A minibinder against a Clostridioides difficile LytTR protein

A leucine at the end of the target's last helix was the landmark of this site, touched by all three helices of the starting binder. The target was a LytTR family DNA-binding domain-containing protein from Clostridioides difficile, and the binder was a miniprotein of 91 residues. All structures were modelled, and every effect on binding was computed rather than measured.

Target sequence: MTVQIGTNLCKINTKDILYFKSELRKLTVVTFDKTLEYYGKLNDMETVLPSNFIRTHQRYIVNLNHVDSITQTYAKVQNEKIPISRKKYQEVVGKFTRYMLES

Starting binder: SPEMEFRDSLMQFYINHLRKARAAYEKLKGRKLSEEIKRALAKTYDDVERELQELLSAGKTMPGEEFERGIRALARSAAERFFKLVREALQ

Predicted starting complex, target first:
Amino acid sequence: MTVQIGTNLCKINTKDILYFKSELRKLTVVTFDKTLEYYGKLNDMETVLPSNFIRTHQRYIVNLNHVDSITQTYAKVQNEKIPISRKKYQEVVGKFTRYMLES
Amino acid sequence: SPEMEFRDSLMQFYINHLRKARAAYEKLKGRKLSEEIKRALAKTYDDVERELQELLSAGKTMPGEEFERGIRALARSAAERFFKLVREALQ
Repeated sequence: MTVQIGTNLCKINTKDILYFKSELRKLTVVTFDKTLEYYGKLNDMETVLPSNFIRTHQRYIVNLNHVDSITQTYAKVQNEKIPISRKKYQEVVGKFTRYMLES
Repeated sequence: SPEMEFRDSLMQFYINHLRKARAAYEKLKGRKLSEEIKRALAKTYDDVERELQELLSAGKTMPGEEFERGIRALARSAAERFFKLVREALQ
């Protein structure tokens, strides 16, 4: 995956991505090594990311490959609790089931 | 709430069983699988996901003990179905 940060194009391996967070017009992509910010929308990312990425919340997309546990209100990724909105819970658990067993 | 904590603990039990199945499935990584095995895996993914969704939906009005039995049964059944397919693929 390639994102533009300032005048630079940055290539990011999607398997290294833990989650995306949105704030206004910016996305924060958090990887194992670093955190990068760029202009973008979660809706656009949702259409291009692999199927192991799921929209858990209005402001978050999480990589299920790195989810340690799921409760009704969050997915745990390393030491982070990534919120899951109430209406997304069944979809997230269902996708987690499929991801855990498919890939 | 105690009810929410109870249901979260059942979901953790389910996830732990999926992790066991995932660990066994990793032995297939990079292997060339028959079309029969590929179809069986895909069907099993779909079946387990559907069974979970049905149980979560019904669980909204189900007694807690019945929901517990359902989740534990699904977790074990899902893992066993995948272990069987993994064994067949490794033969």

The binder's first helix lay against the target helix from Val93 to Leu101 and reached across to the strand and loops from Val67 to Gln72. Its second helix followed the target from Gln90 to Glu102. Each mutant was made from, and compared with, the best design so far, called the reference.

The first mutant had phenylalanine in place of Tyr14 and leucine in place of Tyr25, and predicted binding went up sharply. Both edits lay on the first helix. Phe14 still rested on target Thr97, without the tyrosine's hydrogen bond, so the hydroxyl seemed dispensable. Tyr25 had grazed target Leu101 through Ser103, whereas leucine grazed only Leu101. These contacts did not explain so large a gain. Both edits were carried into the new reference.

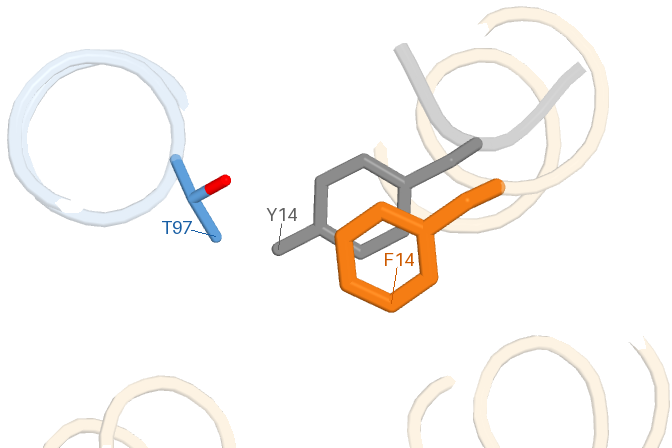
Phenylalanine in place of Tyr14 beside target Thr97, with the old side chain gray, the new one orange and target residues blue. Here and below, any dashes link polar atoms that lie close in one sampled model; the description keeps to bonds found in a majority of the models.

Leucine in place of Glu49 appeared to compromise binding in the model. This second-helix glutamate had lain against target Gly94 and formed a salt bridge with Arg98. Leucine still covered the glycine but offered the arginine no charge, the likely cost. Binder Met11 also came away from target Val93. The reference stood.

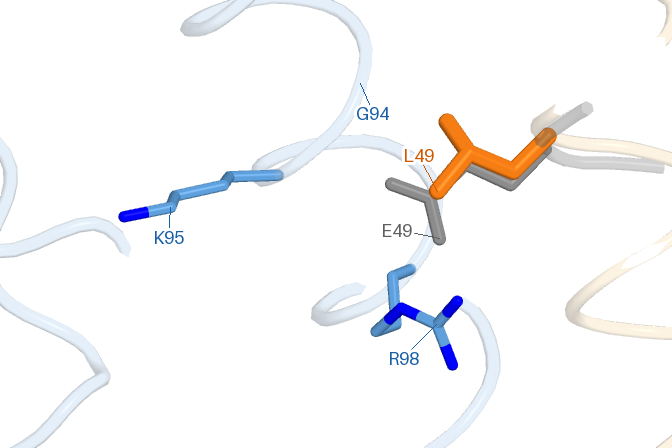
Leucine in place of Glu49, with target Gly94, Lys95 and Arg98.

With threonine in place of Arg22 and lysine in place of Leu52, the binder was predicted to hold far less tightly. Arg22, on the first helix, had hydrogen bonded to the backbone of target Leu101 and Ser103, while Leu52, on the second, had brushed target Val93 and Thr97. The mutant could not be placed reliably, so threonine's short reach and a charge near nonpolar surface remained only possible causes.

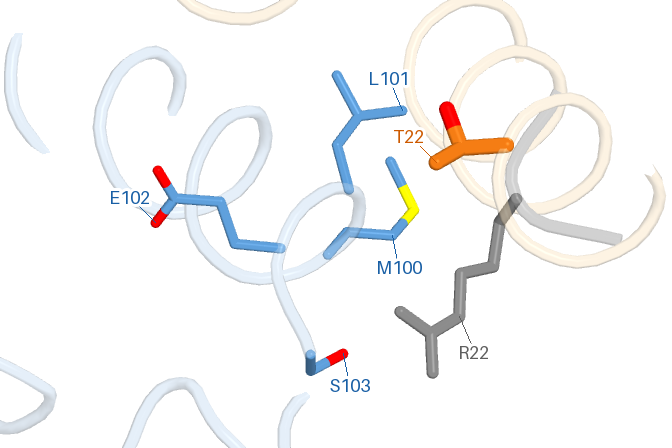
Threonine in place of Arg22, laid onto the reference pose, with target Met100 through Ser103.

Histidine in place of Asp8 together with lysine in place of Ala21, both on the first helix, badly hurt computed binding. Asp8 had sat against target Thr71 and hydrogen bonded to the backbone and side chain of Gln72, while Ala21 had scarcely reached target Leu101. No dependable pose emerged. Histidine may have fitted the aspartate's niche poorly, but lysine could also have been responsible.

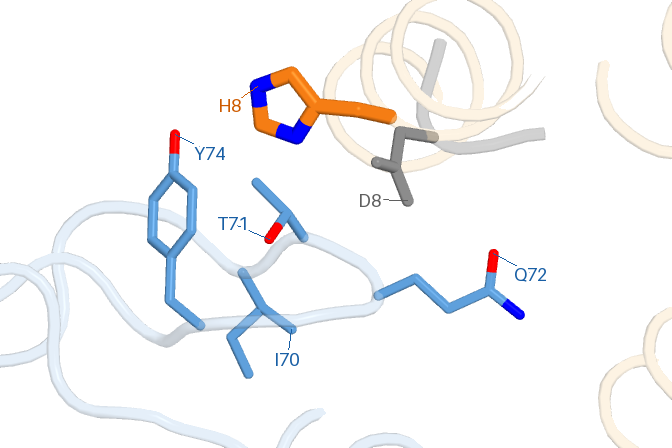
Histidine in place of Asp8, with target Ile70, Thr71, Gln72 and Tyr74.

For proline in place of Arg7 and alanine in place of Leu52, predicted binding went down steeply. The old contacts were faint, Arg7 with target Gln72 and Leu52 with target Val93 and Thr97, and the new ones were too uncertain to read. Proline, lacking a backbone amide hydrogen, may have disturbed the first helix, and alanine may have left a cavity.

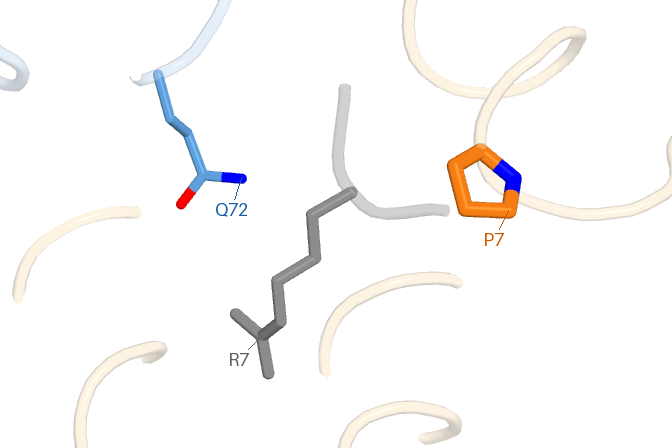
Proline in place of Arg7, laid onto the reference pose, with target Gln72.

In the calculations, asparagine in place of Gln53 with valine in place of Phe82 appeared to boost binding. On the second helix, Gln53 had engaged target Gln90 extensively, whereas Asn53 kept only the hydrogen bond from its own backbone. On the third, valine hardly reached target Leu101, where phenylalanine had packed. Binder Leu25 and Val48 now closed against that leucine and Tyr45 bonded to its backbone, perhaps reflecting a better fit around it. Neither edit could be credited alone, and both entered the reference.

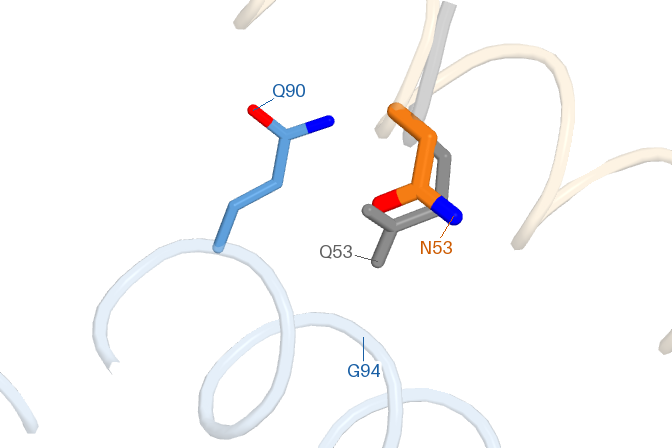
Asparagine in place of Gln53, with target Gln90 and Gly94.

With arginine in place of Tyr45, the binder was expected to bind more tightly. Like the tyrosine, this second-helix arginine lay along target Arg98, Leu101 and Glu102, but it traded a hydrogen bond to the Leu101 backbone for a salt bridge with Glu102. That pairing presumably outweighed the nearby positive charge of Arg98. The first helix also gained packing against target Asp68, Ile70 and Phe96. This mutant became the reference.

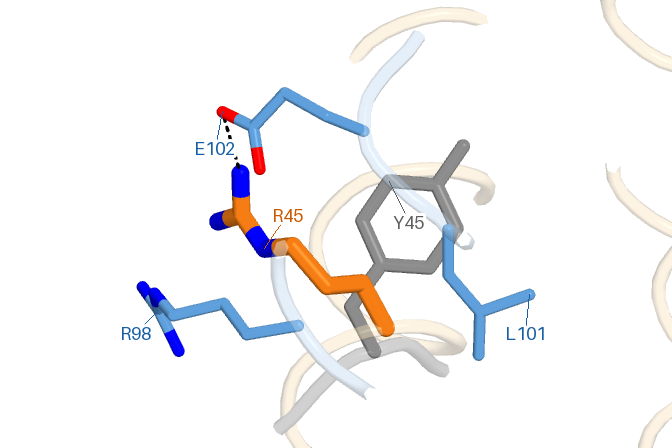
Arginine in place of Tyr45, with target Arg98, Leu101 and Glu102.

Phenylalanine in place of Arg22, evaluated alone, severely hurt predicted binding. In this reference, Arg22 leaned on target Met100 and hydrogen bonded to the backbone of Met100 and Glu102. The ring preserved only the packing, and binder Arg45 lost its bridge to target Glu102. A helix end exposes carbonyl oxygens, which probably explained the preference for a long, positively charged donor here.

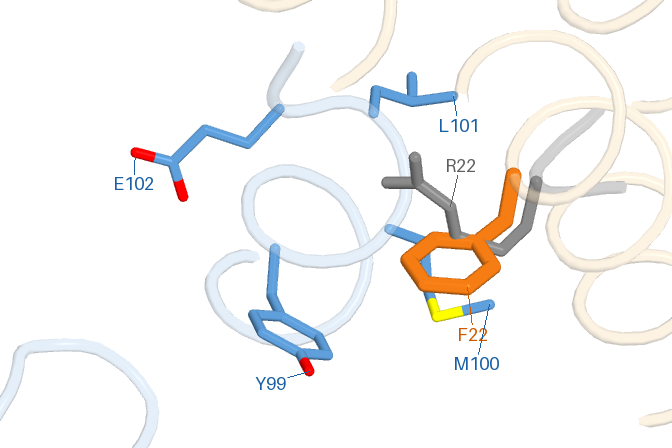
Phenylalanine in place of Arg22, with target Tyr99 through Glu102.

Glutamate in place of Arg7 and leucine in place of Asp8 sent computed binding far down. Glu7 made no lasting contact, and Leu8 stayed against target Thr71 but could not reproduce the hydrogen bonds to Gln72. The binder shifted, its Phe14 moving from target Thr97 to Val93 and Phe96. This suggested that Asp8 helped hold the helix in register, although its role was not isolated.

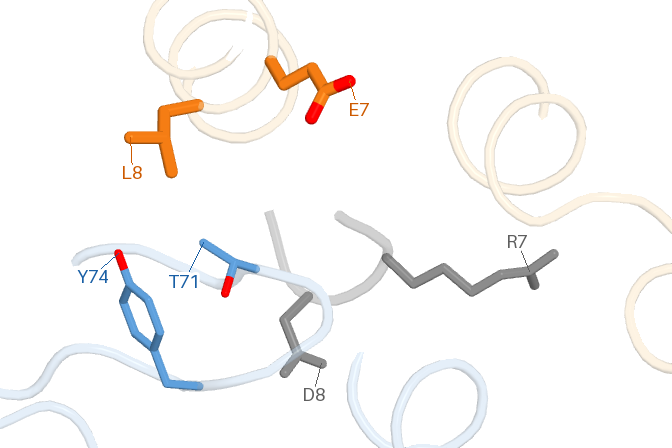
Leucine in place of Asp8 and glutamate in place of Arg7, with the old binder laid onto the new pose beside target Thr71 and Tyr74.

Tyrosine in place of both Arg19 and Glu49 appeared to weaken modelled binding. Arg19, on the first helix, had bonded to the backbone of target Val67 and Asp68. Tyr19 kept the Val67 bond and the packing on target Met100 and added Phe96, but let go of Asp68. Tyr49 still lay on target Gly94 and Arg98 without the salt bridge, a loss it shared with the earlier leucine.

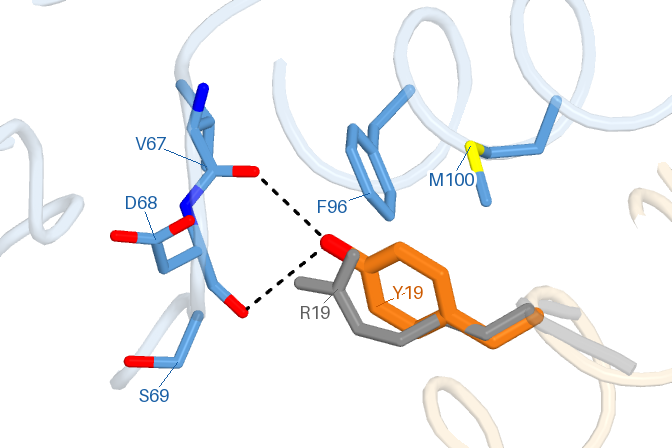
Tyrosine in place of Arg19, with target Val67, Asp68, Phe96 and Met100.

Given leucine in place of Met11 and methionine in place of Ile15, the binder was predicted to bind less tightly. On the first helix, position 11 switched from target Val93 to Ile70, Thr71 and Tyr89, while position 15 kept target Phe96 but lost Ile70. Binder Leu18 and Arg19 also lost some packing. Since both edits conserved hydrophobicity, side-chain shape seemed to matter here.

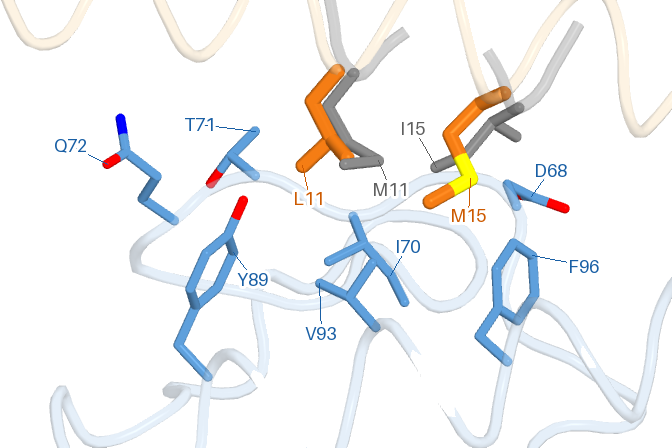
Leucine in place of Met11 and methionine in place of Ile15, with target Ile70, Thr71, Tyr89, Val93 and Phe96.

The next mutant combined valine in place of Arg22 with tyrosine in place of Asp46, which greatly hurt computed binding. Valine touched target Met100 but could not supply the arginine's hydrogen bonds. On the second helix, tyrosine merely skimmed target Arg98, where aspartate had made a salt bridge. Either polar loss could have contributed, as could binder Leu18 parting from target Phe96 and Leu101.

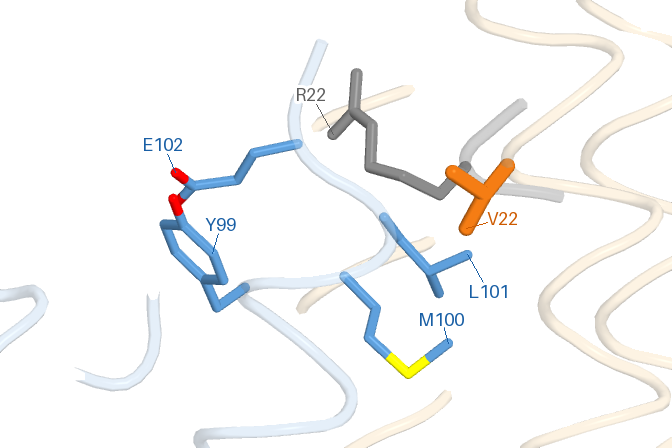
Valine in place of Arg22, with target Tyr99 through Glu102.

With threonine in place of Leu18 and tyrosine in place of Arg19, predicted binding went down. Leu18 had nestled among target Phe96, Thr97, Met100 and Leu101, and the smaller, more polar threonine reached only Met100. Tyr19 this time kept the bonds to the backbone of target Val67 and Asp68, though it no longer packed against Asp68. Lost hydrophobic burial was a plausible cause, but the tyrosine could not be cleared.

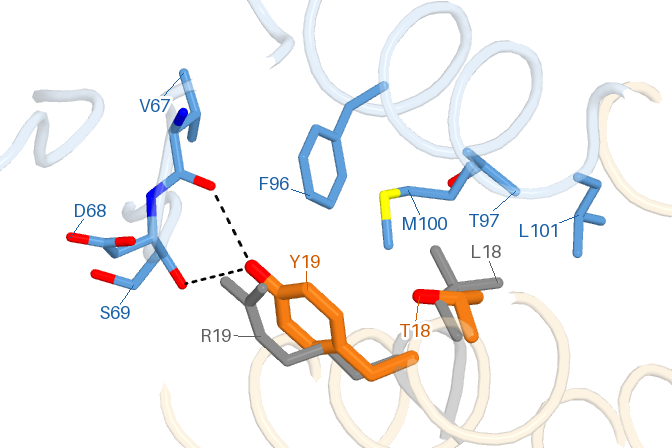
Threonine in place of Leu18 and tyrosine in place of Arg19, with target Val67, Asp68, Phe96, Thr97, Met100 and Leu101.

Isoleucine in place of Met11 with glutamate in place of Ser57 appeared neutral in the model. Ile11 left target Val93 and only brushed Ile70 and Tyr89, and Glu57, on the second helix, gave up the serine's hydrogen bond to target Gln90. New packing of binder Leu52 on target Thr97 and binder Leu56 on target Val93 may have compensated. The reference was retained.

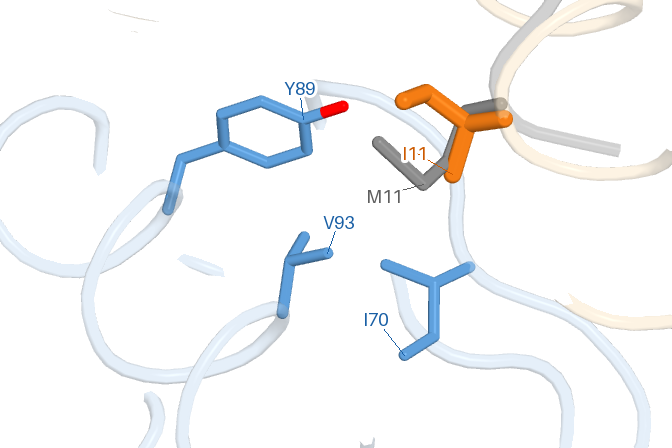
Isoleucine in place of Met11, with target Ile70, Tyr89 and Val93.

Carrying lysine in place of Arg19 and arginine in place of Gly30, the binder was expected to bind about as tightly as the reference. Lysine lost the bond to target Val67 but kept Met100 and the Asp68 backbone, and it added a salt bridge with Asp68, apparently a fair exchange. Binder position 30, in a loop, had no persistent target contact before or after. Neither edit was kept.

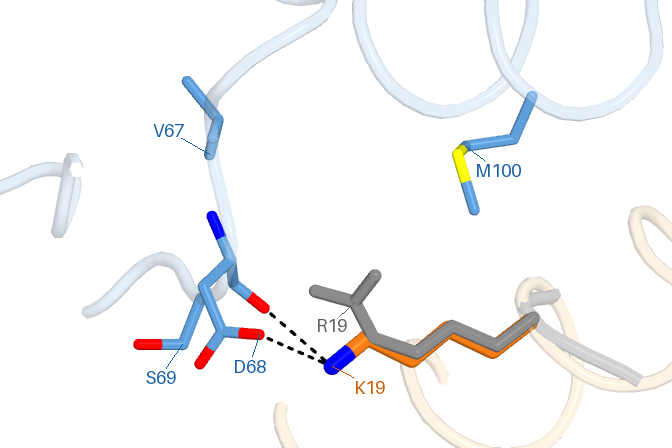
Lysine in place of Arg19, with target Val67, Asp68, Ser69 and Met100.

Tryptophan in place of Arg45 was evaluated with serine in place of Leu52, and the pair hurt predicted binding considerably. Tryptophan lay on target Leu101 and Glu102 but forfeited the salt bridge and the packing on Arg98. Serine left target Val93 and only grazed Gly94 and Thr97, and binder Arg22 lost its bond to target Met100. Lost charge pairing and lost nonpolar bulk may both have counted.

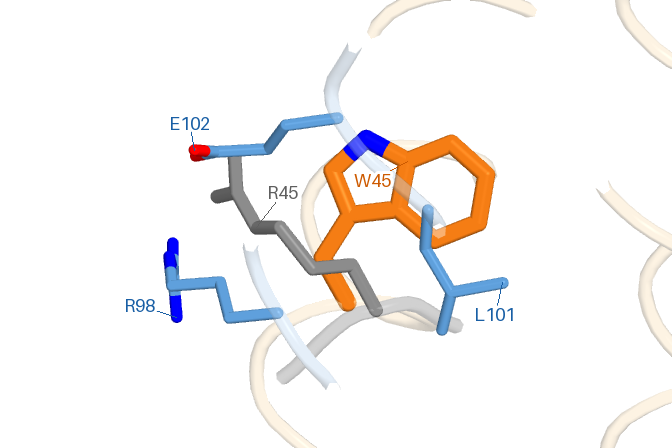
Tryptophan in place of Arg45, with target Arg98, Leu101 and Glu102.

For valine in place of Ile15 and tyrosine in place of Arg22, computed binding fell a long way. The shorter valine held target Phe96 but no longer reached Ile70. Tyrosine behaved as phenylalanine had, resting on target Met100 without the backbone hydrogen bonds, while binder Arg45 again lost its bridge to target Glu102. The resemblance pointed to position 22 as the likelier cause.

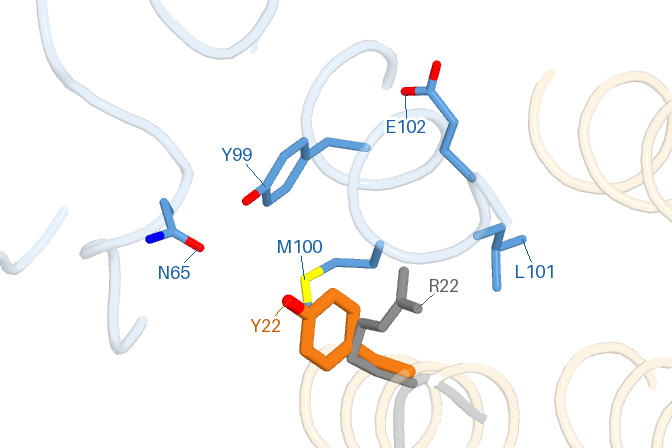
Tyrosine in place of Arg22, with target Asn65 and Tyr99 through Glu102.

The best design overall was the reference that carried Phe14, Leu25, Arg45, Asn53 and Val82. It ranked far above the start, and its interface was predicted with confidence.

Final binder: SPEMEFRDSLMQFFINHLRKARAALEKLKGRKLSEEIKRALAKTRDDVERELNELLSAGKTMPGEEFERGIRALARSAAERVFKLVREALQ

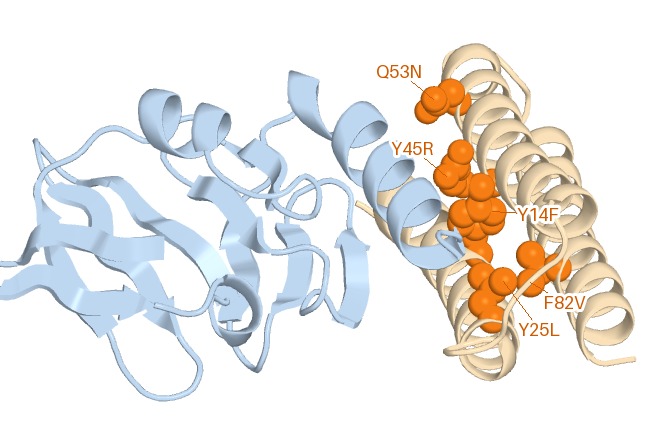
The whole final complex, with the target pale blue, the binder pale orange and side chains that differ from the start as orange spheres.

The predictions favored a nonpolar centre bordered by specific polar partners. At the centre, binder Phe14, Ile15 and Leu18 covered target Ile70, Phe96, Thr97 and Met100, while binder Leu18, Leu25 and Val48 gathered around target Leu101 and binder Leu52 met target Val93. The clearest polar preference was for arginine at position 22, bonding to the backbone where the target helix ended. Single edits also supported arginine at 45, facing target Glu102, and glutamate at 49, facing target Arg98. Paired edits suggested, less firmly, aspartate at 8 for target Gln72, aspartate at 46 for target Arg98, and arginine or lysine at 19 for target Asp68. Binder positions 53, 57 and 82 seemed more accommodating. On this computed evidence, the things to avoid were nonpolar or aromatic replacements for those charged side chains, smaller or polar residues at 18 and 52, and probably proline within the first helix.